# Mutating an antibody Fv against a cyanobacterial helix-turn-helix protein

The starting design is an antibody Fv that sits across several helices and a connecting loop of its target, an HTH cro/C1-type domain-containing protein from Cyanobacteriota. All structures and binding effects described here are computed, not measured.

Target sequence: MSIHKQIINQPEIGQFIYEIRLVMGLTQEELAIILGVTLPTVNRWENGHNKPSKLAVQQIEVLVEKLGEKGQKILAKYHLAT

Starting design: VH: EVQLQESGPSLVKPSQTLSLTCSVTGDSVSDYKWSWIRKFPGNKLEYMGYIMIGGITNYHPSLKSRISITRDTSKNQYYLQLNSVTTEDTATYYCASAADFVWGAGTTVTVSS VL: DIVLTQSPATLSVTPGDSVSLSCRASQSVNNFLHWYQQKSHESPRLLIKYANELESGIPSRFSGSGSGTDFTLSINSVETEDFGMYFCQQSYTSLATFGGGTKLEIK

The predicted pose of the binder on its target:
Amino acid sequence: MSIHKQIINQPEIGQFIYEIRLVMGLTQEELAIILGVTLPTVNRWENGHNKPSKLAVQQIEVLVEKLGEKGQKILAKYHLAT
Amino acid sequence: EVQLQESGPSLVKPSQTLSLTCSVTGDSVSDYKWSWIRKFPGNKLEYMGYIMIGGITNYHPSLKSRISITRDTSKNQYYLQLNSVTTEDTATYYCASAADFVWGAGTTVTVSS
Amino acid sequence: DIVLTQSPATLSVTPGDSVSLSCRASQSVNNFLHWYQQKSHESPRLLIKYANELESGIPSRFSGSGSGTDFTLSINSVETEDFGMYFCQQSYTSLATFGGGTKLEIK
Repeated sequence: MSIHKQIINQPEIGQFIYEIRLVMGLTQEELAIILGVTLPTVNRWENGHNKPSKLAVQQIEVLVEKLGEKGQKILAKYHLAT
Repeated sequence: EVQLQESGPSLVKPSQTLSLTCSVTGDSVSDYKWSWIRKFPGNKLEYMGYIMIGGITNYHPSLKSRISITRDTSKNQYYLQLNSVTTEDTATYYCASAADFVWGAGTTVTVSS
Repeated sequence: DIVLTQSPATLSVTPGDSVSLSCRASQSVNNFLHWYQQKSHESPRLLIKYANELESGIPSRFSGSGSGTDFTLSINSVETEDFGMYFCQQSYTSLATFGGGTKLEIK
């Protein structure tokens, strides 16, 4: 588990998801497809209206690991690395 | 840093299949989003489609009956197939990284008898 | 599809002039609008990403502004190497679209 459980709060988790998505070159719709959620769900996460579920956080962690150094820099920015 | 290079034939006959290869260095084709874009005579650009993480593809509606984008992660390459070409498919073809905004050098394909 | 309309189609200037190029979207793309330069026989080169972020290695005489539907690329004091084609691209939707381009040419 590379995402620190203390930082699952808004607005930080939404901003983190947004940055991960941009580094991957994805639209909100494309990220939604990858995560098996709806476009409005991703939009609500990024805008701070909802928190992602524990399952969604685990899927996002997999994406972060694929990013290697780029993902670690973003984790460090939001104090998510443990 | 990511680099992309197109390869394939410069001349294809009408009704044949155009097949192009994009060789990628600096990032894995299994991650991110990888595009094919073409530039027609007259400088009009058309976004043809992509393959992204998870093997998910998306194609321009005008092409979706004849286009296929695939990849080979062991070679770090991704491919364009365009079936049943006509002279209207004459263009310079680019592969591009959507994540890094980087394009290959382009390869010009002429469709002619 | 989101249509990007660039104007003018051609802009003839003398080196040292300052110019602005317009890109208008048929619907909002927020800040997901990017500017490229393409010279003859070259691949496109990114100048500005996300409306106003200057790409590393691009001269500071280039700048971008706008959001939503109206976007501007500005070049302060055009240099001889700046002549060529300029395209806008939106990445708001899954399938990107491009403007028709503006040709910047020497007067």

Numbering runs sequentially along each chain. Antibody residues are labelled heavy or light; all others belong to the target.

Heavy Tyr32, Met52, Ile53 and Ala99 together cover a nonpolar patch formed by the target's Met24, Ile34 and Leu67. Beside it, target Glu30 makes a salt bridge with heavy Lys33 and hydrogen bonds with heavy Tyr50 and light Ser94. Heavy Asp31 and Asp100 pair with target Lys66 and Lys70 respectively, while light Phe32 and Tyr50 rest on target Leu22.

## Round 1: heavy Asp31 to Glu, light Phe32 to Tyr

One mutation lengthens the acid paired with target Lys66, and the other adds a hydroxyl to the ring on Leu22. Together they are predicted to be tolerated, and the starting design remains the running best. Heavy Glu31 touches Lys66 without the salt bridge, while light Tyr32 trades Leu22 for a hydrogen bond to Arg21. These changes may offset each other.

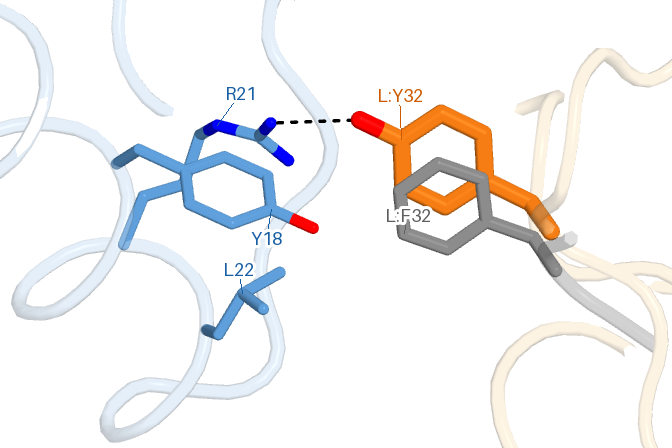
Light Phe32 to Tyr near target Tyr18, Arg21 and Leu22, with the old side chain gray, the new one orange and the target's residues blue. Each close-up shows one of several predicted models, with close polar atoms joined by dashes; the text goes by what most predictions agree on, which may be fewer bonds.

## Round 2: heavy Met52 to Tyr

Heavy Met52, which lies against target Glu30 and Ile34, becomes tyrosine. Computed binding goes down sharply, and the mutation is dropped. The variant cannot be placed reliably on the target, so its contacts are unknown. A rigid ring may be too bulky for the space that methionine fills.

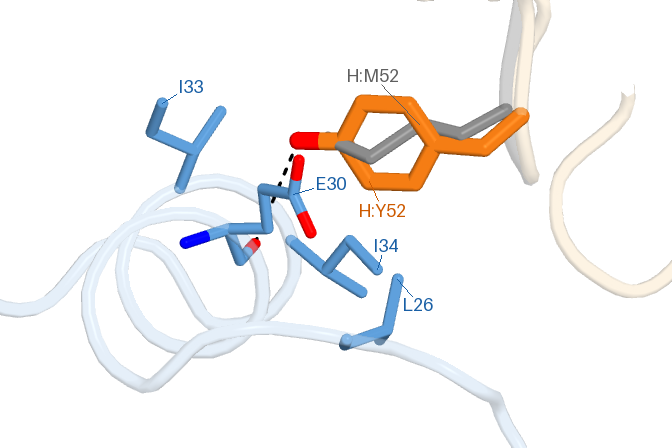
Heavy Met52 to Tyr, with target Leu26, Glu30, Ile33 and Ile34.

## Round 3: heavy Tyr32 to Arg, light Tyr50 to Ile

Two rings are replaced: heavy Tyr32 covers target Met24 and Leu67, and light Tyr50 touches Leu22. The variant is predicted to bind worse and is set aside. Heavy Arg32 keeps Leu67, loses Met24 and brings positive charge close to Lys70, while light Ile50 finds no lasting contact. Either repulsion or lost packing could be responsible.

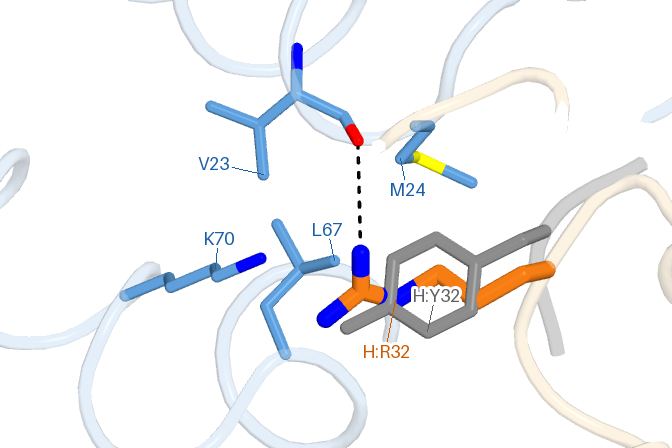
Heavy Tyr32 to Arg, with target Val23, Met24, Leu67 and Lys70.

## Round 4: heavy Ile53 to Val, light Ser94 to Lys

Valine shortens heavy Ile53, which reaches target Met24, Ile34 and Lys66, and lysine replaces light Ser94, a hydrogen-bond partner of Glu30. The result is a large predicted loss, so neither is kept. Heavy Val53 touches only Ile34. Light Lys94 gains a salt bridge to Glu29 but gives up the hydrogen bond. The new charge pair apparently cannot make up for what the two mutations remove.

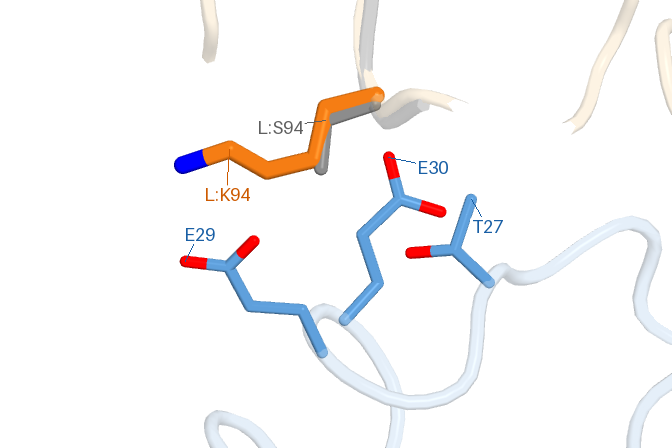
Light Ser94 to Lys, with target Thr27, Glu29 and Glu30.

## Round 5: light Asn52 to Ser

Serine replaces light Asn52, a CDR-L2 residue with no persistent target contact. Computed binding is about the same, and the running best stands. The serine does not engage the target either, which probably explains the indifference.

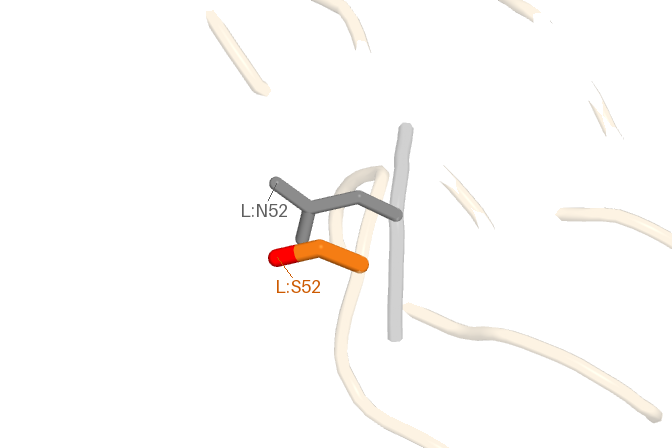
Light Asn52 to Ser, with no target residue near enough to draw.

## Round 6: heavy Ala98 to Val

Heavy Ala98, which only grazes target Gly25, grows to valine. This is predicted to be damaging, and alanine stays. Valine presses against Gly25, but heavy Lys33 loses its contact with Leu26. The branched side chain may nudge the target's loop away from its other partners.

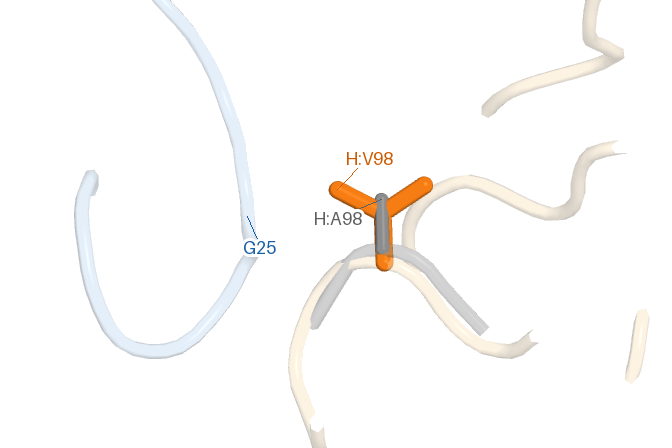
Heavy Ala98 to Val, beside target Gly25.

## Round 7: heavy Asp31 to Leu, heavy Met52 to Ile

Leucine replaces the acid that bridges to target Lys66, and isoleucine replaces the methionine on Glu30 and Ile34. The pair is predicted to be advantageous and becomes the running best.

Heavy Leu31 lies against Lys66 with no charge pair. Heavy Ile52 keeps both of methionine's contacts and adds Leu26, although heavy Lys33 lets go of Leu26 and heavy Ile53 of Lys66. A closer nonpolar fit at heavy position 52 is plausible, but neither mutation is tested alone, so the credit belongs to the pair.

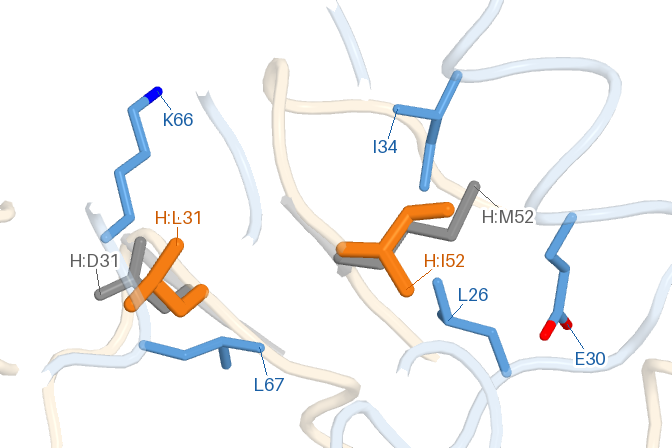
Heavy Met52 to Ile and heavy Asp31 to Leu, with target Leu26, Glu30, Ile34, Lys66 and Leu67.

## Round 8: heavy Tyr32 to Phe

Heavy Tyr32, now resting on target Val23, Met24 and Leu67, loses its hydroxyl. The change is predicted to be tolerated, though the running best keeps tyrosine. Phenylalanine holds the same contacts and also touches Lys70, suggesting that the ring matters more than the hydroxyl.

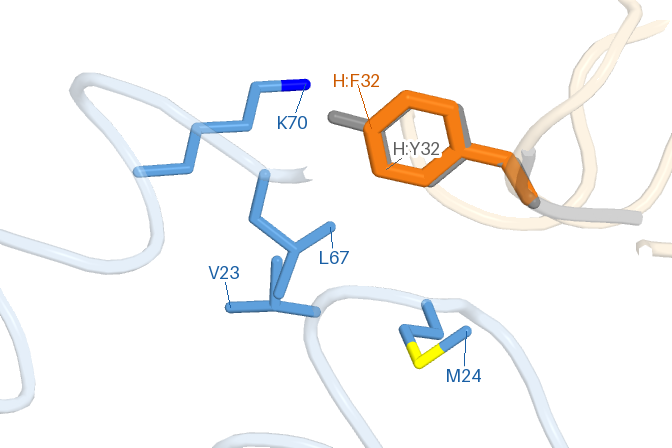
Heavy Tyr32 to Phe, with target Val23, Met24, Leu67 and Lys70.

## Round 9: heavy Asn58 to Gly

This mutation removes the side chain of heavy Asn58, which has no stable contact with the target. Computed binding goes up, and glycine joins the running best.

Glycine makes no lasting contact either. Elsewhere, heavy Lys33 gains a backbone-to-backbone hydrogen bond with target Met24, and heavy Tyr50 loses its hydrogen bond to Glu30. Greater freedom in CDR-H2 may let the interface settle differently, but the contacts give no direct explanation.

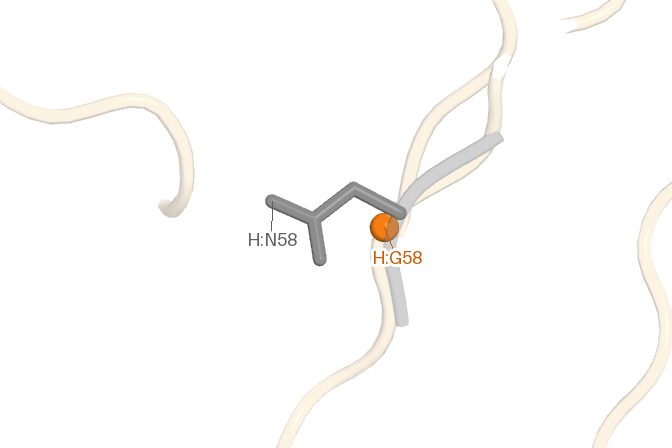
Heavy Asn58 to Gly, with no target residue near enough to draw.

## Round 10: light Phe32 to Trp

Tryptophan enlarges light Phe32, which in the running best touches target Tyr18 and Leu22. The variant is predicted to bind far worse and is discarded. The new ring keeps only Tyr18, heavy Tyr50 comes away from Glu30, and light Ser94 loses a hydrogen bond to Thr27. Tyrosine also gives up Leu22 in the tolerated pair of round 1, so the likelier cause is bulk that unsettles the wider interface.

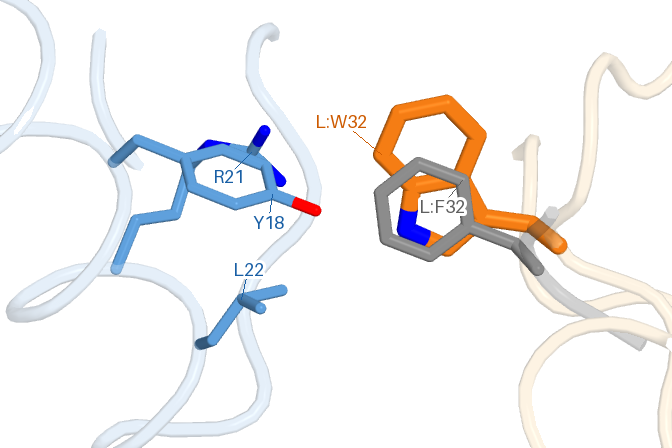
Light Phe32 to Trp, with target Tyr18, Arg21 and Leu22.

## Round 11: heavy Leu31 to Tyr, heavy Lys33 to Leu

Tyrosine replaces the leucine on target Lys66. Leucine replaces heavy Lys33, which bridges to Glu30, touches Gly25 and bonds through its backbone to Met24. A large predicted loss follows, leaving the running best unchanged. No dependable arrangement of the complex emerges. Removing the positive partner of Glu30 is a likely cause, though the tyrosine may contribute.

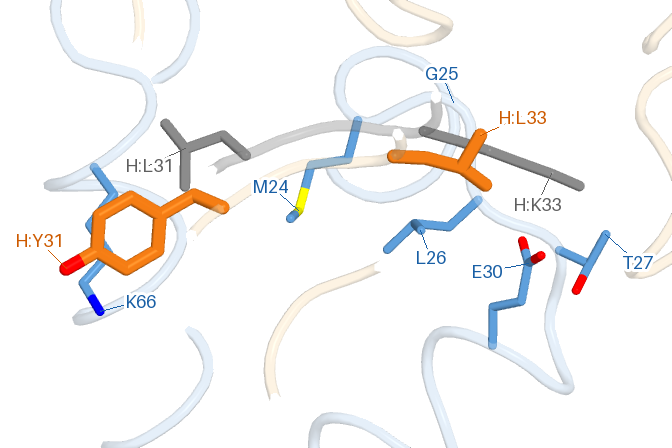
Heavy Lys33 to Leu and heavy Leu31 to Tyr, with target Met24, Gly25, Glu30 and Lys66 among the residues drawn.

## Round 12: heavy Ile52 to Lys

Heavy Ile52, nestled among target Leu26, Glu30 and Ile34, becomes lysine. The mutation is predicted to be severely damaging and is not kept. The modelled complex is too uncertain to supply contacts. Even with Glu30 nearby, burying a charge between Leu26 and Ile34 probably costs more than a salt bridge could repay.

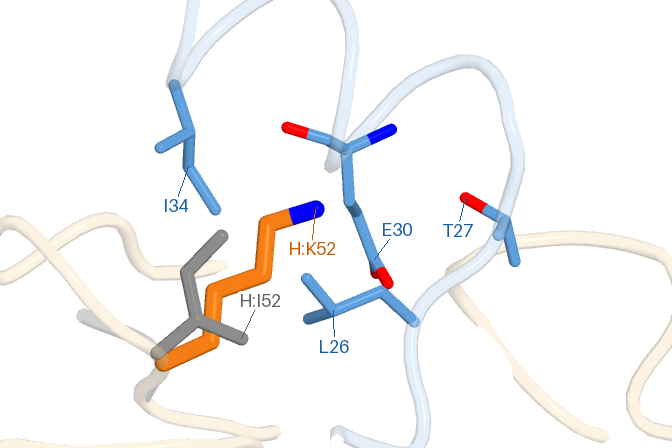
Heavy Ile52 to Lys, laid onto the earlier design's pose, with target Leu26, Thr27, Glu30 and Ile34.

## Round 13: heavy Leu31 to Ile, heavy Lys33 to Gly

The leucine against target Lys66 becomes its isomer, and heavy Lys33 loses the side chain that pairs with Glu30. Computed binding goes down steeply, and both mutations are dropped. The variant has no trustworthy placement on the target. As in round 11, the missing lysine is the natural suspect, but both rounds also alter heavy position 31, so its role is not isolated.

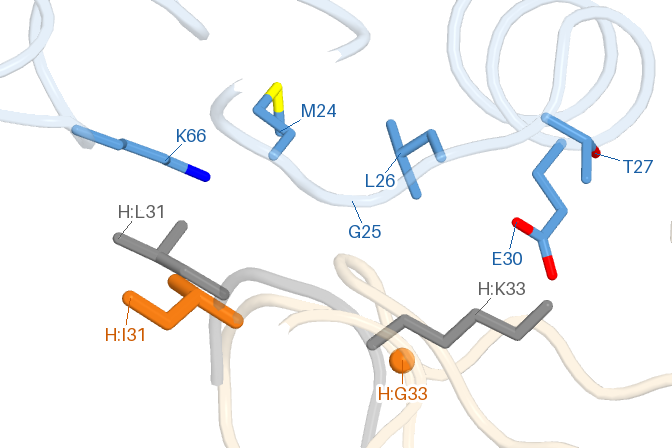
Heavy Lys33 to Gly and heavy Leu31 to Ile, with target Met24, Gly25, Glu30 and Lys66 among the residues drawn.

## Round 14: heavy Leu31 to Lys

Here heavy Leu31, lying against target Lys66, is mutated alone. Lysine brings a predicted loss, so leucine stays. The new residue hydrogen-bonds to the backbone of Lys66 but no longer packs against it. That lost packing, perhaps with the cost of setting one lysine near another, may outweigh the bond.

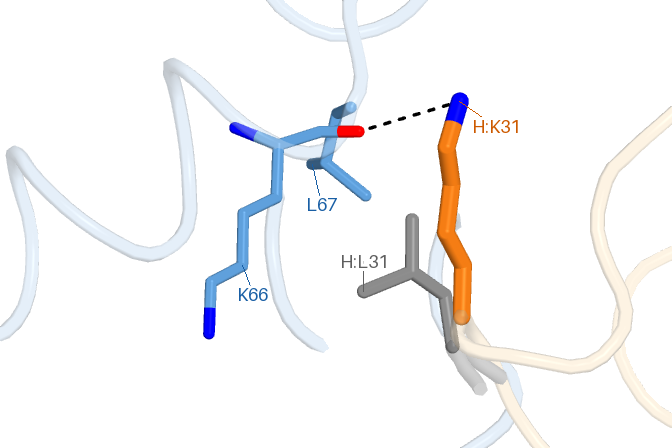
Heavy Leu31 to Lys, with target Lys66 and Leu67.

## Round 15: heavy Ala99 to Trp

Tryptophan replaces heavy Ala99, which now just brushes target Val23, Met24 and Gly25. This design is predicted to bind worse and is set aside. The ring settles against Lys70 instead, and light Phe32 loses touch with Tyr18. There seems to be too little room beside the target's loop for so large a group.

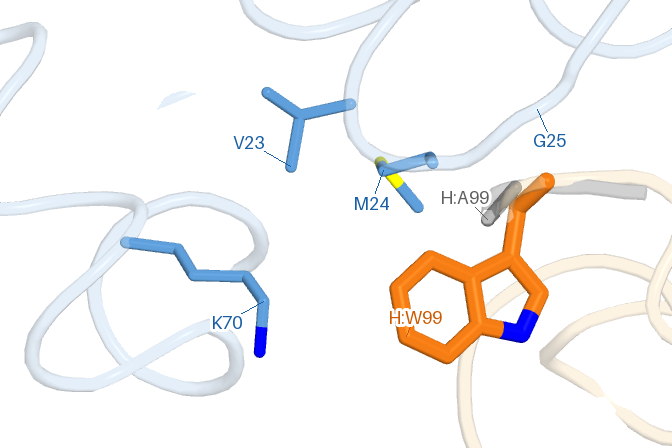
Heavy Ala99 to Trp, with target Val23, Met24, Gly25 and Lys70.

## Round 16: heavy Asp100 to Glu

Heavy Asp100, a salt-bridge partner of target Lys70, is lengthened by one carbon. Predicted binding hardly moves, and the running best keeps aspartate. Glutamate forms the same bridge, presumably because the flexible lysine accommodates either length.

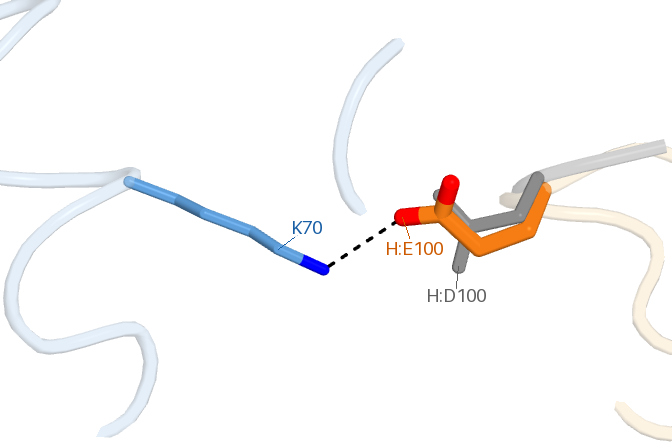
Heavy Asp100 to Glu, beside target Lys70.

## The resulting design

The overall best is the design from round 9, carrying heavy Asp31 to Leu, heavy Met52 to Ile and heavy Asn58 to Gly. It is predicted to bind far better than the start, and its interface is modelled with confidence.

Final design: VH: EVQLQESGPSLVKPSQTLSLTCSVTGDSVSLYKWSWIRKFPGNKLEYMGYIIIGGITGYHPSLKSRISITRDTSKNQYYLQLNSVTTEDTATYYCASAADFVWGAGTTVTVSS VL: DIVLTQSPATLSVTPGDSVSLSCRASQSVNNFLHWYQQKSHESPRLLIKYANELESGIPSRFSGSGSGTDFTLSINSVETEDFGMYFCQQSYTSLATFGGGTKLEIK

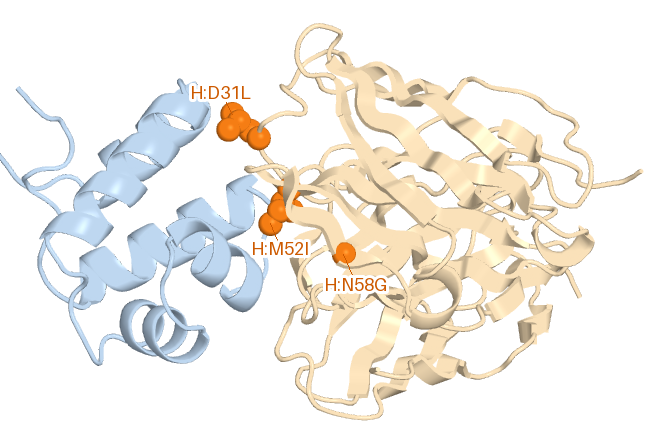
The whole final complex, with the target pale blue, the antibody pale orange and the side chains that differ from the start as orange spheres.

## What this target wants from a binder

The predictions favor well-fitted nonpolar side chains over target Met24, Leu26, Ile34 and Leu67. Isoleucine suits heavy position 52, where tyrosine and lysine each bring large predicted losses. Heavy position 53 also retains isoleucine, and heavy position 32 accepts tyrosine or phenylalanine. Light Phe32 and light Tyr50 cover Leu22, and tryptophan is strongly disfavored in place of the former.

Around target Glu30, the favored design keeps the positive charge of heavy Lys33, the hydroxyl of light Ser94 and the ring of heavy Tyr50. Every variant lacking that lysine or serine is predicted to bind far worse, although each carries a second mutation. Target Lys70 is met by acids, heavy Asp27 and Asp100, and glutamate serves equally at heavy position 100. Lys66 appears to need no salt bridge, with leucine preferred to lysine at heavy position 31.

Small residues are favored at heavy positions 98 and 99, where alanine faces the target's loop, and at heavy position 58, where glycine seems to act indirectly. The predictions argue against added bulk beside that loop, charge within the nonpolar patch, and positive side chains near the target's Lys66 and Lys70.